# Changing a minibinder against a DUF6966 protein

The target is a DUF6966 domain-containing protein from Pseudomonadota.

Target sequence: MTELQQIQALLSRMADLLELAAQTDWASALERHREDLAATPELTKARILAMYGGMGSLNDLVLYKDHQPLPRENNEFDELRVRLYELCRAS

Starting binder sequence: MRRRVIRSQLSPGFSPEVVLYTVEVFSRRGRYPAEDILAVVEAFAEEHFSEEEYFEIMEGARGILYR

Structure prediction before any mutation:
């Protein structure tokens, strides 16, 4: 897979996890970035990296469904979040 | 905004166990001081739980944050 294809796959899987946890606004933002990445890769990577800044960012989410924790999904999301950051920064 | 972010991840529908899970996640991530996490949880538990559950939550939270 190309580097951009790897970023798109991470965004797609992360968006699926966010939808499962009813975080629809975050999921929509990631899907928009996935759609934009090929046409404007440098701008889109900068926008993705901006999601990691500040309080209330992507780093602060905990995934629940119906007031129950999603531990496996949350652990996966945390791993994907780290990988996405590394790919966007390195590329 | 720090305490508001922590509070945003708590719901009145949570059981004491899910509140403590949330404390564990915030503790593990290390993005916020233990005193801020504890202050939010204390106010939340006082507002939404019985006295017995409040003490259970606070004992658990201190154990997670200061172990």
């Amino acid at each position: 897979m190309t580097e951009l294809q790897q970023i798109q796959a991470l965004l797609s899987r992360m968006a699926d996890l966010l939808e499962l946890a009813a975080q629809t606004d975050w999921a929509s933002a990631l899907e928009r970035h996935r759609e934009d990445l090929a046409a404007t890769p440098e701008l889109t990577k900068a926008r993705i990296l901006a999601m990691y800044g500040g309080m209330g960012s992507l780093n602060d989410l905990v995934l629940y469904k119906d007031h129950q924790p999603l531990p496996r999904e949350n652990n996966e999301f945390d791993e994907l979040r780290v990988r996405l950051y590394e790919l966007c920064r390195a590329s | 905004m720090r305490r508001r972010v922590i509070r945003s991840q708590l719901s009145p529908g949570f059981s004491p166990e899910v509140v403590l899970y949330t404390v564990e996640v915030f503790s593990r991530r290390g993005r916020y001081p233990a005193e801020d996490i504890l202050a939010v949880v204390e106010a939340f538990a006082e507002e939404h739980f019985s006295e017995e559950e409040y003490f259970e939550i606070m004992e658990g939270a201190r154990g997670i944050l200061y172990r």

All structures and binding outcomes here are computed predictions, not laboratory measurements.

## Met1→Gln, Phe14→Leu and Val18→Leu

Do the binder changes Met1→Gln, Phe14→Leu and Val18→Leu leave predicted binding intact?

Result: No, predicted binding falls far below that of the starting design, our first template. There, Met1 rests on target Met55, Phe14 on target Tyr64 and His67, and Val18 on target Tyr64 and Pro69. The candidate has no reliable placement on the target, and the blame cannot be assigned to any single change.

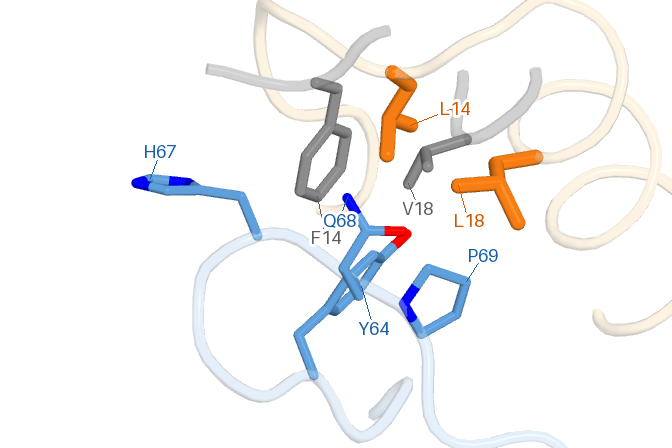
Val18→Leu and Phe14→Leu, with old side chains gray, new ones orange, and target Tyr64, His67, Gln68 and Pro69 blue. Each close-up shows one of several predicted models, with close polar atoms joined by dashes; only those that persist from model to model count as bonds in the text.

## Thr22→Ile

Is Thr22→Ile bad news for modelled binding?

Result: Yes, modelled binding suffers. Thr22, in the binder's second helix, hydrogen-bonds to target Tyr64. Isoleucine has no hydroxyl and only grazes target Val62 and Tyr64, so it probably gives up that bond for too little packing. Binder Gln9 also rearranges its contacts, while Ser11 and Phe14 let go of target His67.

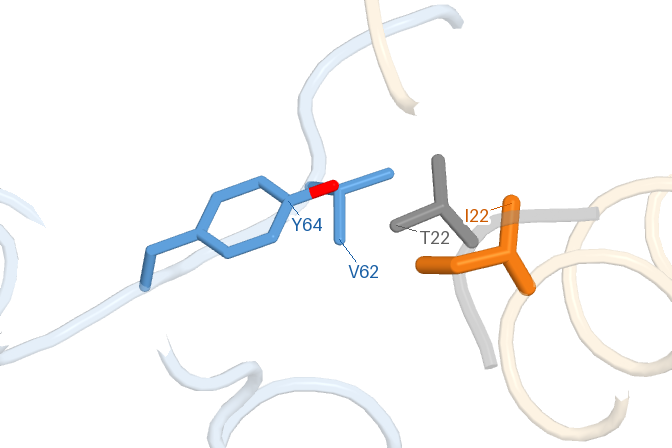
Thr22→Ile beside target Val62 and Tyr64.

## Phe26→Ile

If we introduce Phe26→Ile, should we expect the binder to improve?

Result: No, expect a decline. From the second helix, Phe26 brushes target Asp60 and Val62, whereas the shorter isoleucine makes no lasting contact. The ring may help fill the interface, though hydrogen bonds also shift at binder Gln9 and Tyr21, leaving the cause uncertain.

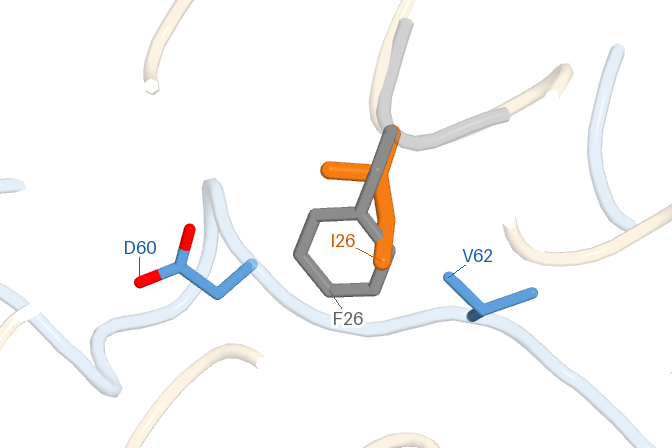
Phe26→Ile with target Asp60 and Val62.

## Tyr21→Ile, Thr22→Pro and Arg29→Ile

Is the candidate with Tyr21→Ile, Thr22→Pro and Arg29→Ile predicted to bind less well than the template?

Result: Yes, far less well, with no convincing complex predicted. In the template, Tyr21 lies against target Tyr64 and Pro69, and Thr22 bonds to Tyr64. Arg29 forms a salt bridge with target Asp78 and hydrogen-bonds to the target backbone at Asn59 and Leu61. The new side chains cannot make these polar links, and proline may distort the second helix, but the effects cannot be separated.

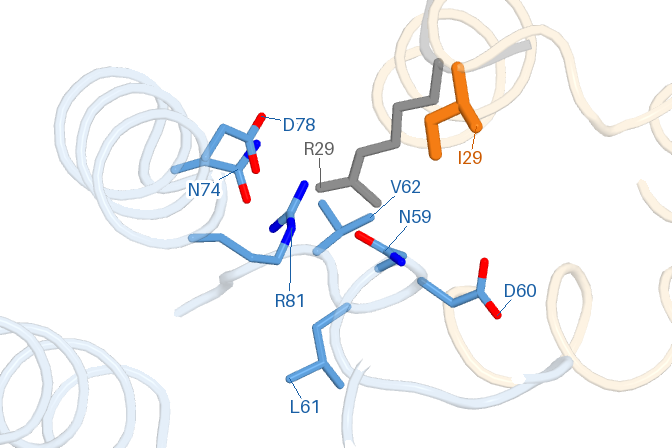
Arg29→Ile, overlaid on the template's pose, near target Asn59, Leu61, Asp78 and Arg81.

## Val18→Trp

Would Val18→Trp be predicted to mature affinity?

Result: No, it erodes predicted affinity severely. Val18 sits on the second helix against target Tyr64 and Pro69, and with tryptophan there the binder finds no dependable docking position. The bulky indole probably needs more room than this target loop allows.

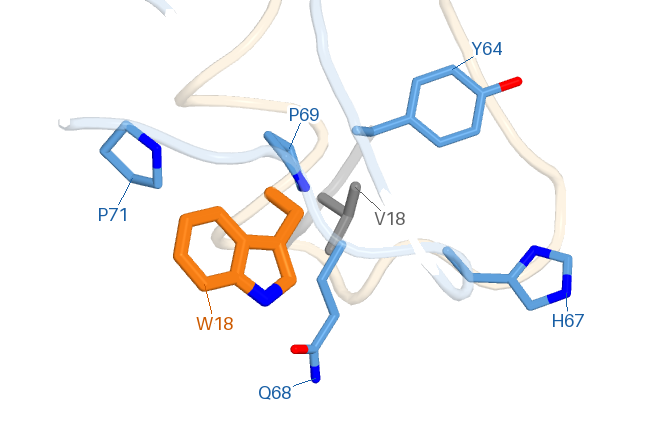
Val18→Trp near target Tyr64, His67, Pro69 and Pro71.

## Arg29→His

Does Arg29→His leave computed binding intact?

Result: No, it impairs computed binding. Histidine hydrogen-bonds to target Asp78, but the salt bridge and the bonds to the backbone of target Asn59 and Leu61 disappear. Shorter and mostly uncharged, it seems unable to span these partners as arginine does.

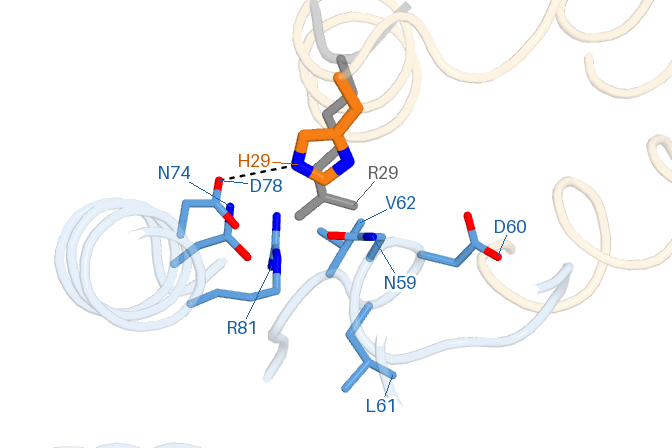
Arg29→His among target Asn59, Leu61, Asp78 and Arg81.

## Gln9→Arg

Does Gln9→Arg spell trouble for predicted binding?

Result: No, good news: predicted binding rises, and this candidate becomes the template. Gln9, in a binder loop, hydrogen-bonds to the backbone of target Val62, while arginine bonds to the backbone of target Asp60 instead. A positive charge near that acidic residue may help, although no salt bridge appears.

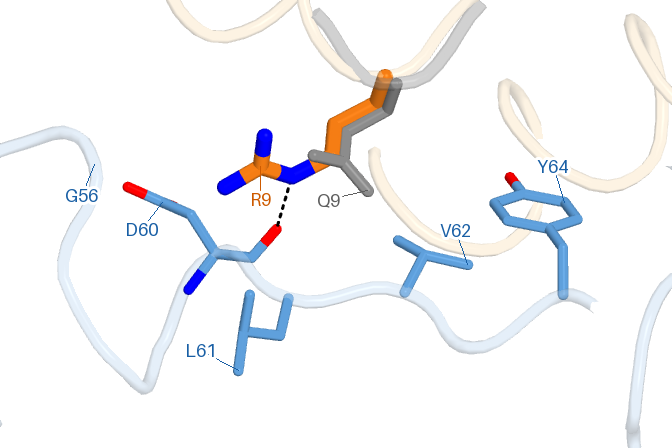
Gln9→Arg alongside target Asp60, Leu61, Val62 and Tyr64.

## Val18→Ala

If we introduce Val18→Ala, should we expect a better binder?

Result: Yes, improvement is expected, and Ala18 joins Arg9 in the template. Alanine keeps valine's contact with target Pro69 but gives up target Tyr64. Binder Tyr21 switches its packing from target Tyr64 to Val62, and binder Tyr32 leaves target Met55. The small methyl group plausibly lets the helix settle more comfortably against the target loop.

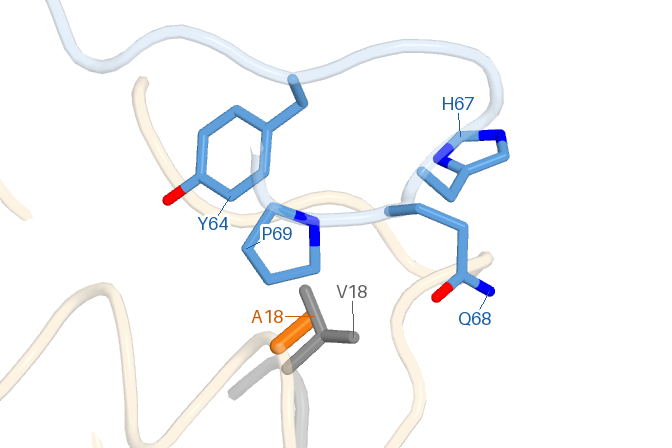
Val18→Ala facing target Tyr64, His67, Gln68 and Pro69.

## Glu46→Arg

Is the Glu46→Arg candidate modelled to bind less well than the template?

Result: No, it is modelled to bind about as well, and the template stays. Neither side chain at this third-helix position holds on to the target, which probably explains why reversing the charge matters so little. Binder Tyr32 regains target Met55 without evident benefit.

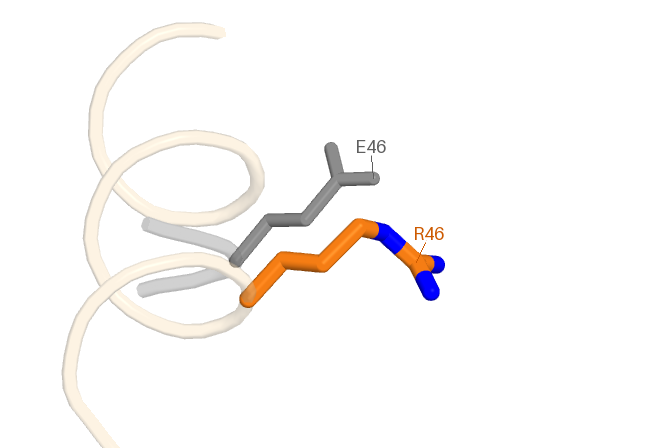
Glu46→Arg, with no target residue near enough to draw.

## Arg9→Gln, Ala18→Val and Tyr54→Phe

Would Arg9→Gln, Ala18→Val and Tyr54→Phe together count as affinity-maturing in the predictions?

Result: No, predicted affinity drops sharply. Arg9, which by now only skims target Asp60 and Tyr64, gives way to a glutamine bonded to the backbone of target Val62. Val18 again presses on target Tyr64 as well as Pro69, and binder Tyr21 returns to Tyr64, losing target Val62 and Asn74. Binder position 54 makes no stable contact either way, so undoing the earlier gains is the likelier cause.

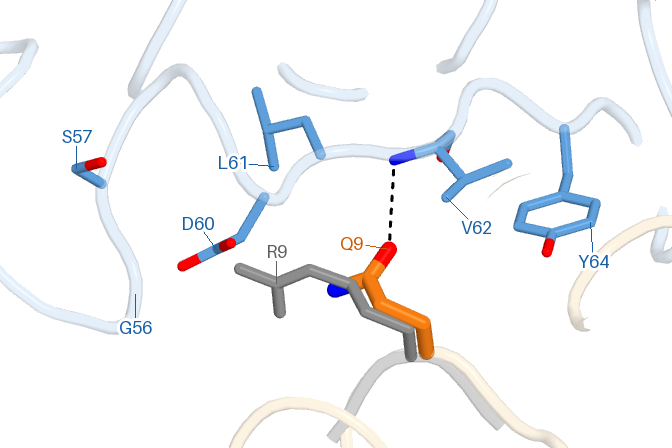
Arg9→Gln near target Asp60, Leu61, Val62 and Tyr64.

## Tyr54→Phe

Does Tyr54→Phe alone leave predicted binding intact?

Result: Yes, predicted binding is essentially untouched, and the template keeps Tyr54. This fourth-helix ring does not engage the target, with or without its hydroxyl. That points to the reversals at binder positions 9 and 18 as the source of the previous candidate's fall.

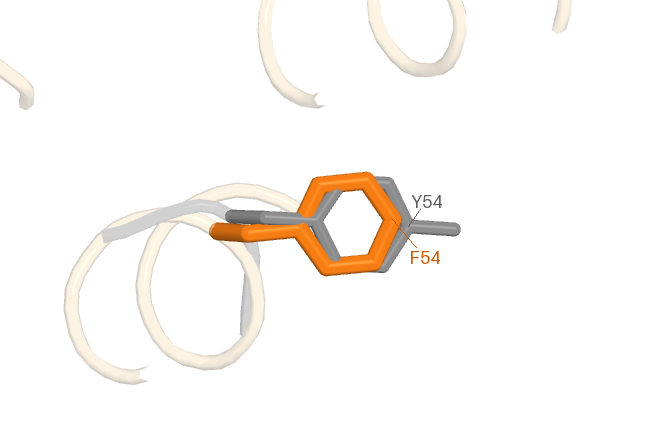
Tyr54→Phe, with no target residue close enough to show.

## Val5→Met, Arg29→Trp and Tyr32→Leu

Are Val5→Met, Arg29→Trp and Tyr32→Leu bad news for computed binding?

Result: Yes, computed binding suffers badly, and no trustworthy bound arrangement emerges. In the template, first-helix Val5 nestles against target Met55 and Asp60, while loop residue Tyr32 both touches and hydrogen-bonds to Asp60. Leucine lacks tyrosine's hydroxyl, and tryptophan cannot replace Arg29's salt bridge to target Asp78. Any of the changes could contribute.

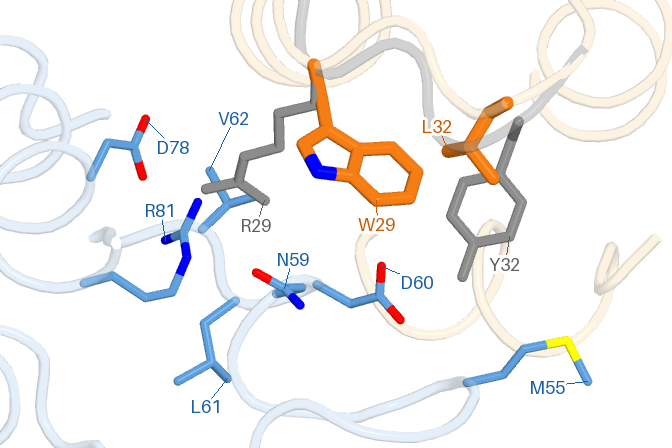
Arg29→Trp and Tyr32→Leu, overlaid on the template's pose, with target Met55, Asn59, Asp60 and Asp78.

## Arg9→Gln, Thr22→Tyr and Phe55→Arg

If we combine Arg9→Gln, Thr22→Tyr and Phe55→Arg, should we expect the binder to improve?

Result: Yes, improvement is expected, and all three changes enter the template. Where Thr22 offers a hydrogen bond to target Tyr64, Tyr22 lies against target Val62 and Tyr64 and bonds to the latter through its own backbone. Gln9 replaces arginine's glancing contact with bonds to the target backbone at Asp60 and Val62, plus packing against Leu61. Binder position 55, in the fourth helix, has no persistent contact before or after.

Elsewhere, the backbone of binder Ala18 gains a bond to target Tyr64, and binder Phe26 and Tyr32 settle on target Val62 and Met55 respectively. Broader aromatic packing is a plausible explanation, but no candidate isolates it.

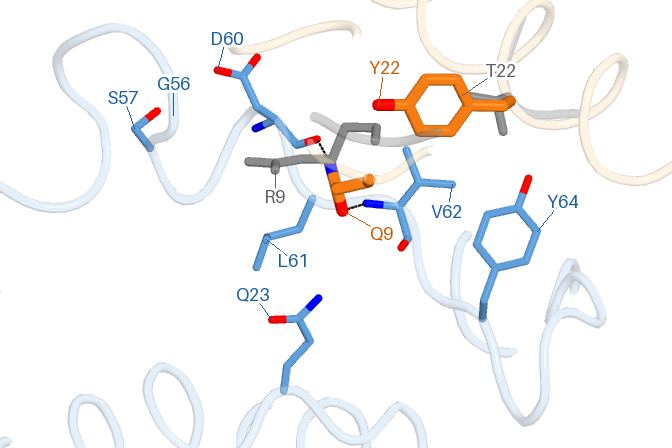
Arg9→Gln and Thr22→Tyr with target Asp60, Leu61, Val62 and Tyr64.

## Tyr32→Trp

Is the Tyr32→Trp candidate expected to bind less well than the template?

Result: Yes, weaker binding is expected. Like tyrosine, tryptophan in this binder loop leans on target Met55 and Asp60 and hydrogen-bonds to Asp60, so the contacts do not explain the decline.

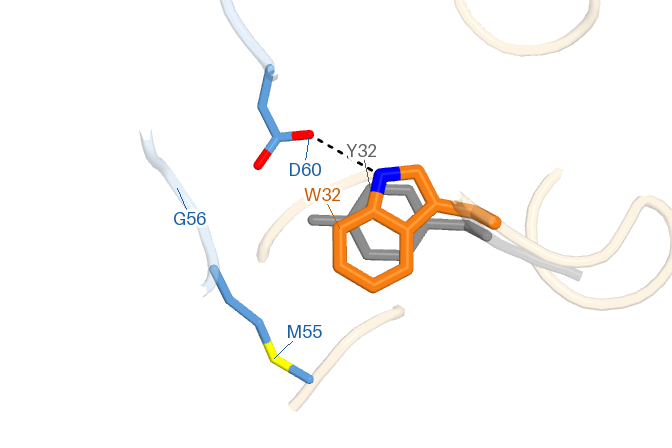
Tyr32→Trp beside target Met55, Gly56 and Asp60.

## Ala18→Thr

Would Ala18→Thr be predicted to be an affinity-maturing change?

Result: No, it greatly erodes predicted affinity. Threonine touches target Tyr64 and Pro69, but the backbone bonds from binder positions 18 and 22 to Tyr64 are lost, and binder Tyr21 and Tyr22 come off target Val62. Threonine branches close to the backbone, as valine does, and may prop the helix away from its best fit.

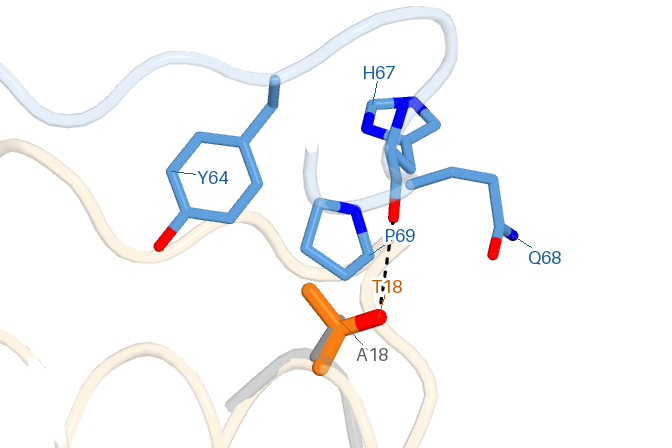
Ala18→Thr next to target Tyr64, His67, Gln68 and Pro69.

## Arg29→Val

Does Arg29→Val leave modelled binding intact?

Result: No, modelled binding is heavily impaired, and the binder cannot be placed with confidence. Short, nonpolar valine can supply neither arginine's salt bridge to target Asp78 nor its bonds to the backbone of target Asn59 and Leu61. That network appears to anchor the helix, despite the like charge of target Arg81 nearby.

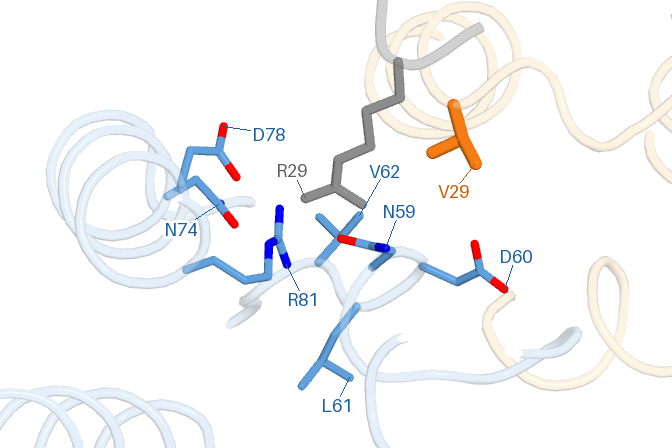
Arg29→Val near target Asn59, Leu61, Asp78 and Arg81.

## What does this target want from a binder?

The best design carries Val18→Ala, Thr22→Tyr and Phe55→Arg, with position 9 back at glutamine. It is predicted to bind far better than the start, through a confidently modelled interface.

Final binder sequence: MRRRVIRSQLSPGFSPEAVLYYVEVFSRRGRYPAEDILAVVEAFAEEHFSEEEYREIMEGARGILYR

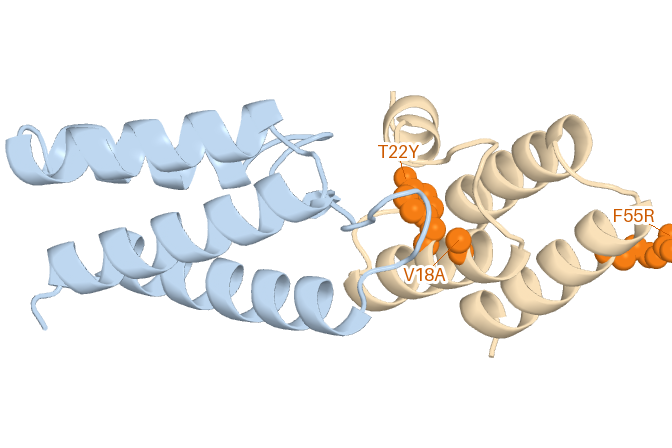
The whole final complex, with the target pale blue, the binder pale orange, and side chains that differ from the start as orange spheres.

The predictions favor a binder helix fitted closely against target Val62, Tyr64 and Pro69. Small alanine does best of the residues tried at binder position 18, while aromatic Tyr21, Tyr22 and Phe26 join Val25 around target Val62. In the preceding binder loop, Gln9 bonds to the target backbone, and Ser11 and Phe14 meet target His67.

They also favor positive side chains facing the target's acidic residues. Binder Arg29 has the strongest support, since replacing it alone lowers predicted binding. Binder Arg28 and Arg31 form salt bridges with target Asp78 and Asp60 respectively, though neither is varied. Beside target Met55 and Asp60, tyrosine suits binder position 32 better than tryptophan.

Away from the interface, the changes at binder positions 46 and 54 make little difference, and Arg55's own contribution is unknown. Within it, the predictions favor avoiding bulky or branched side chains at binder position 18, isoleucine at 22 or 26, and the loss of arginine at 29.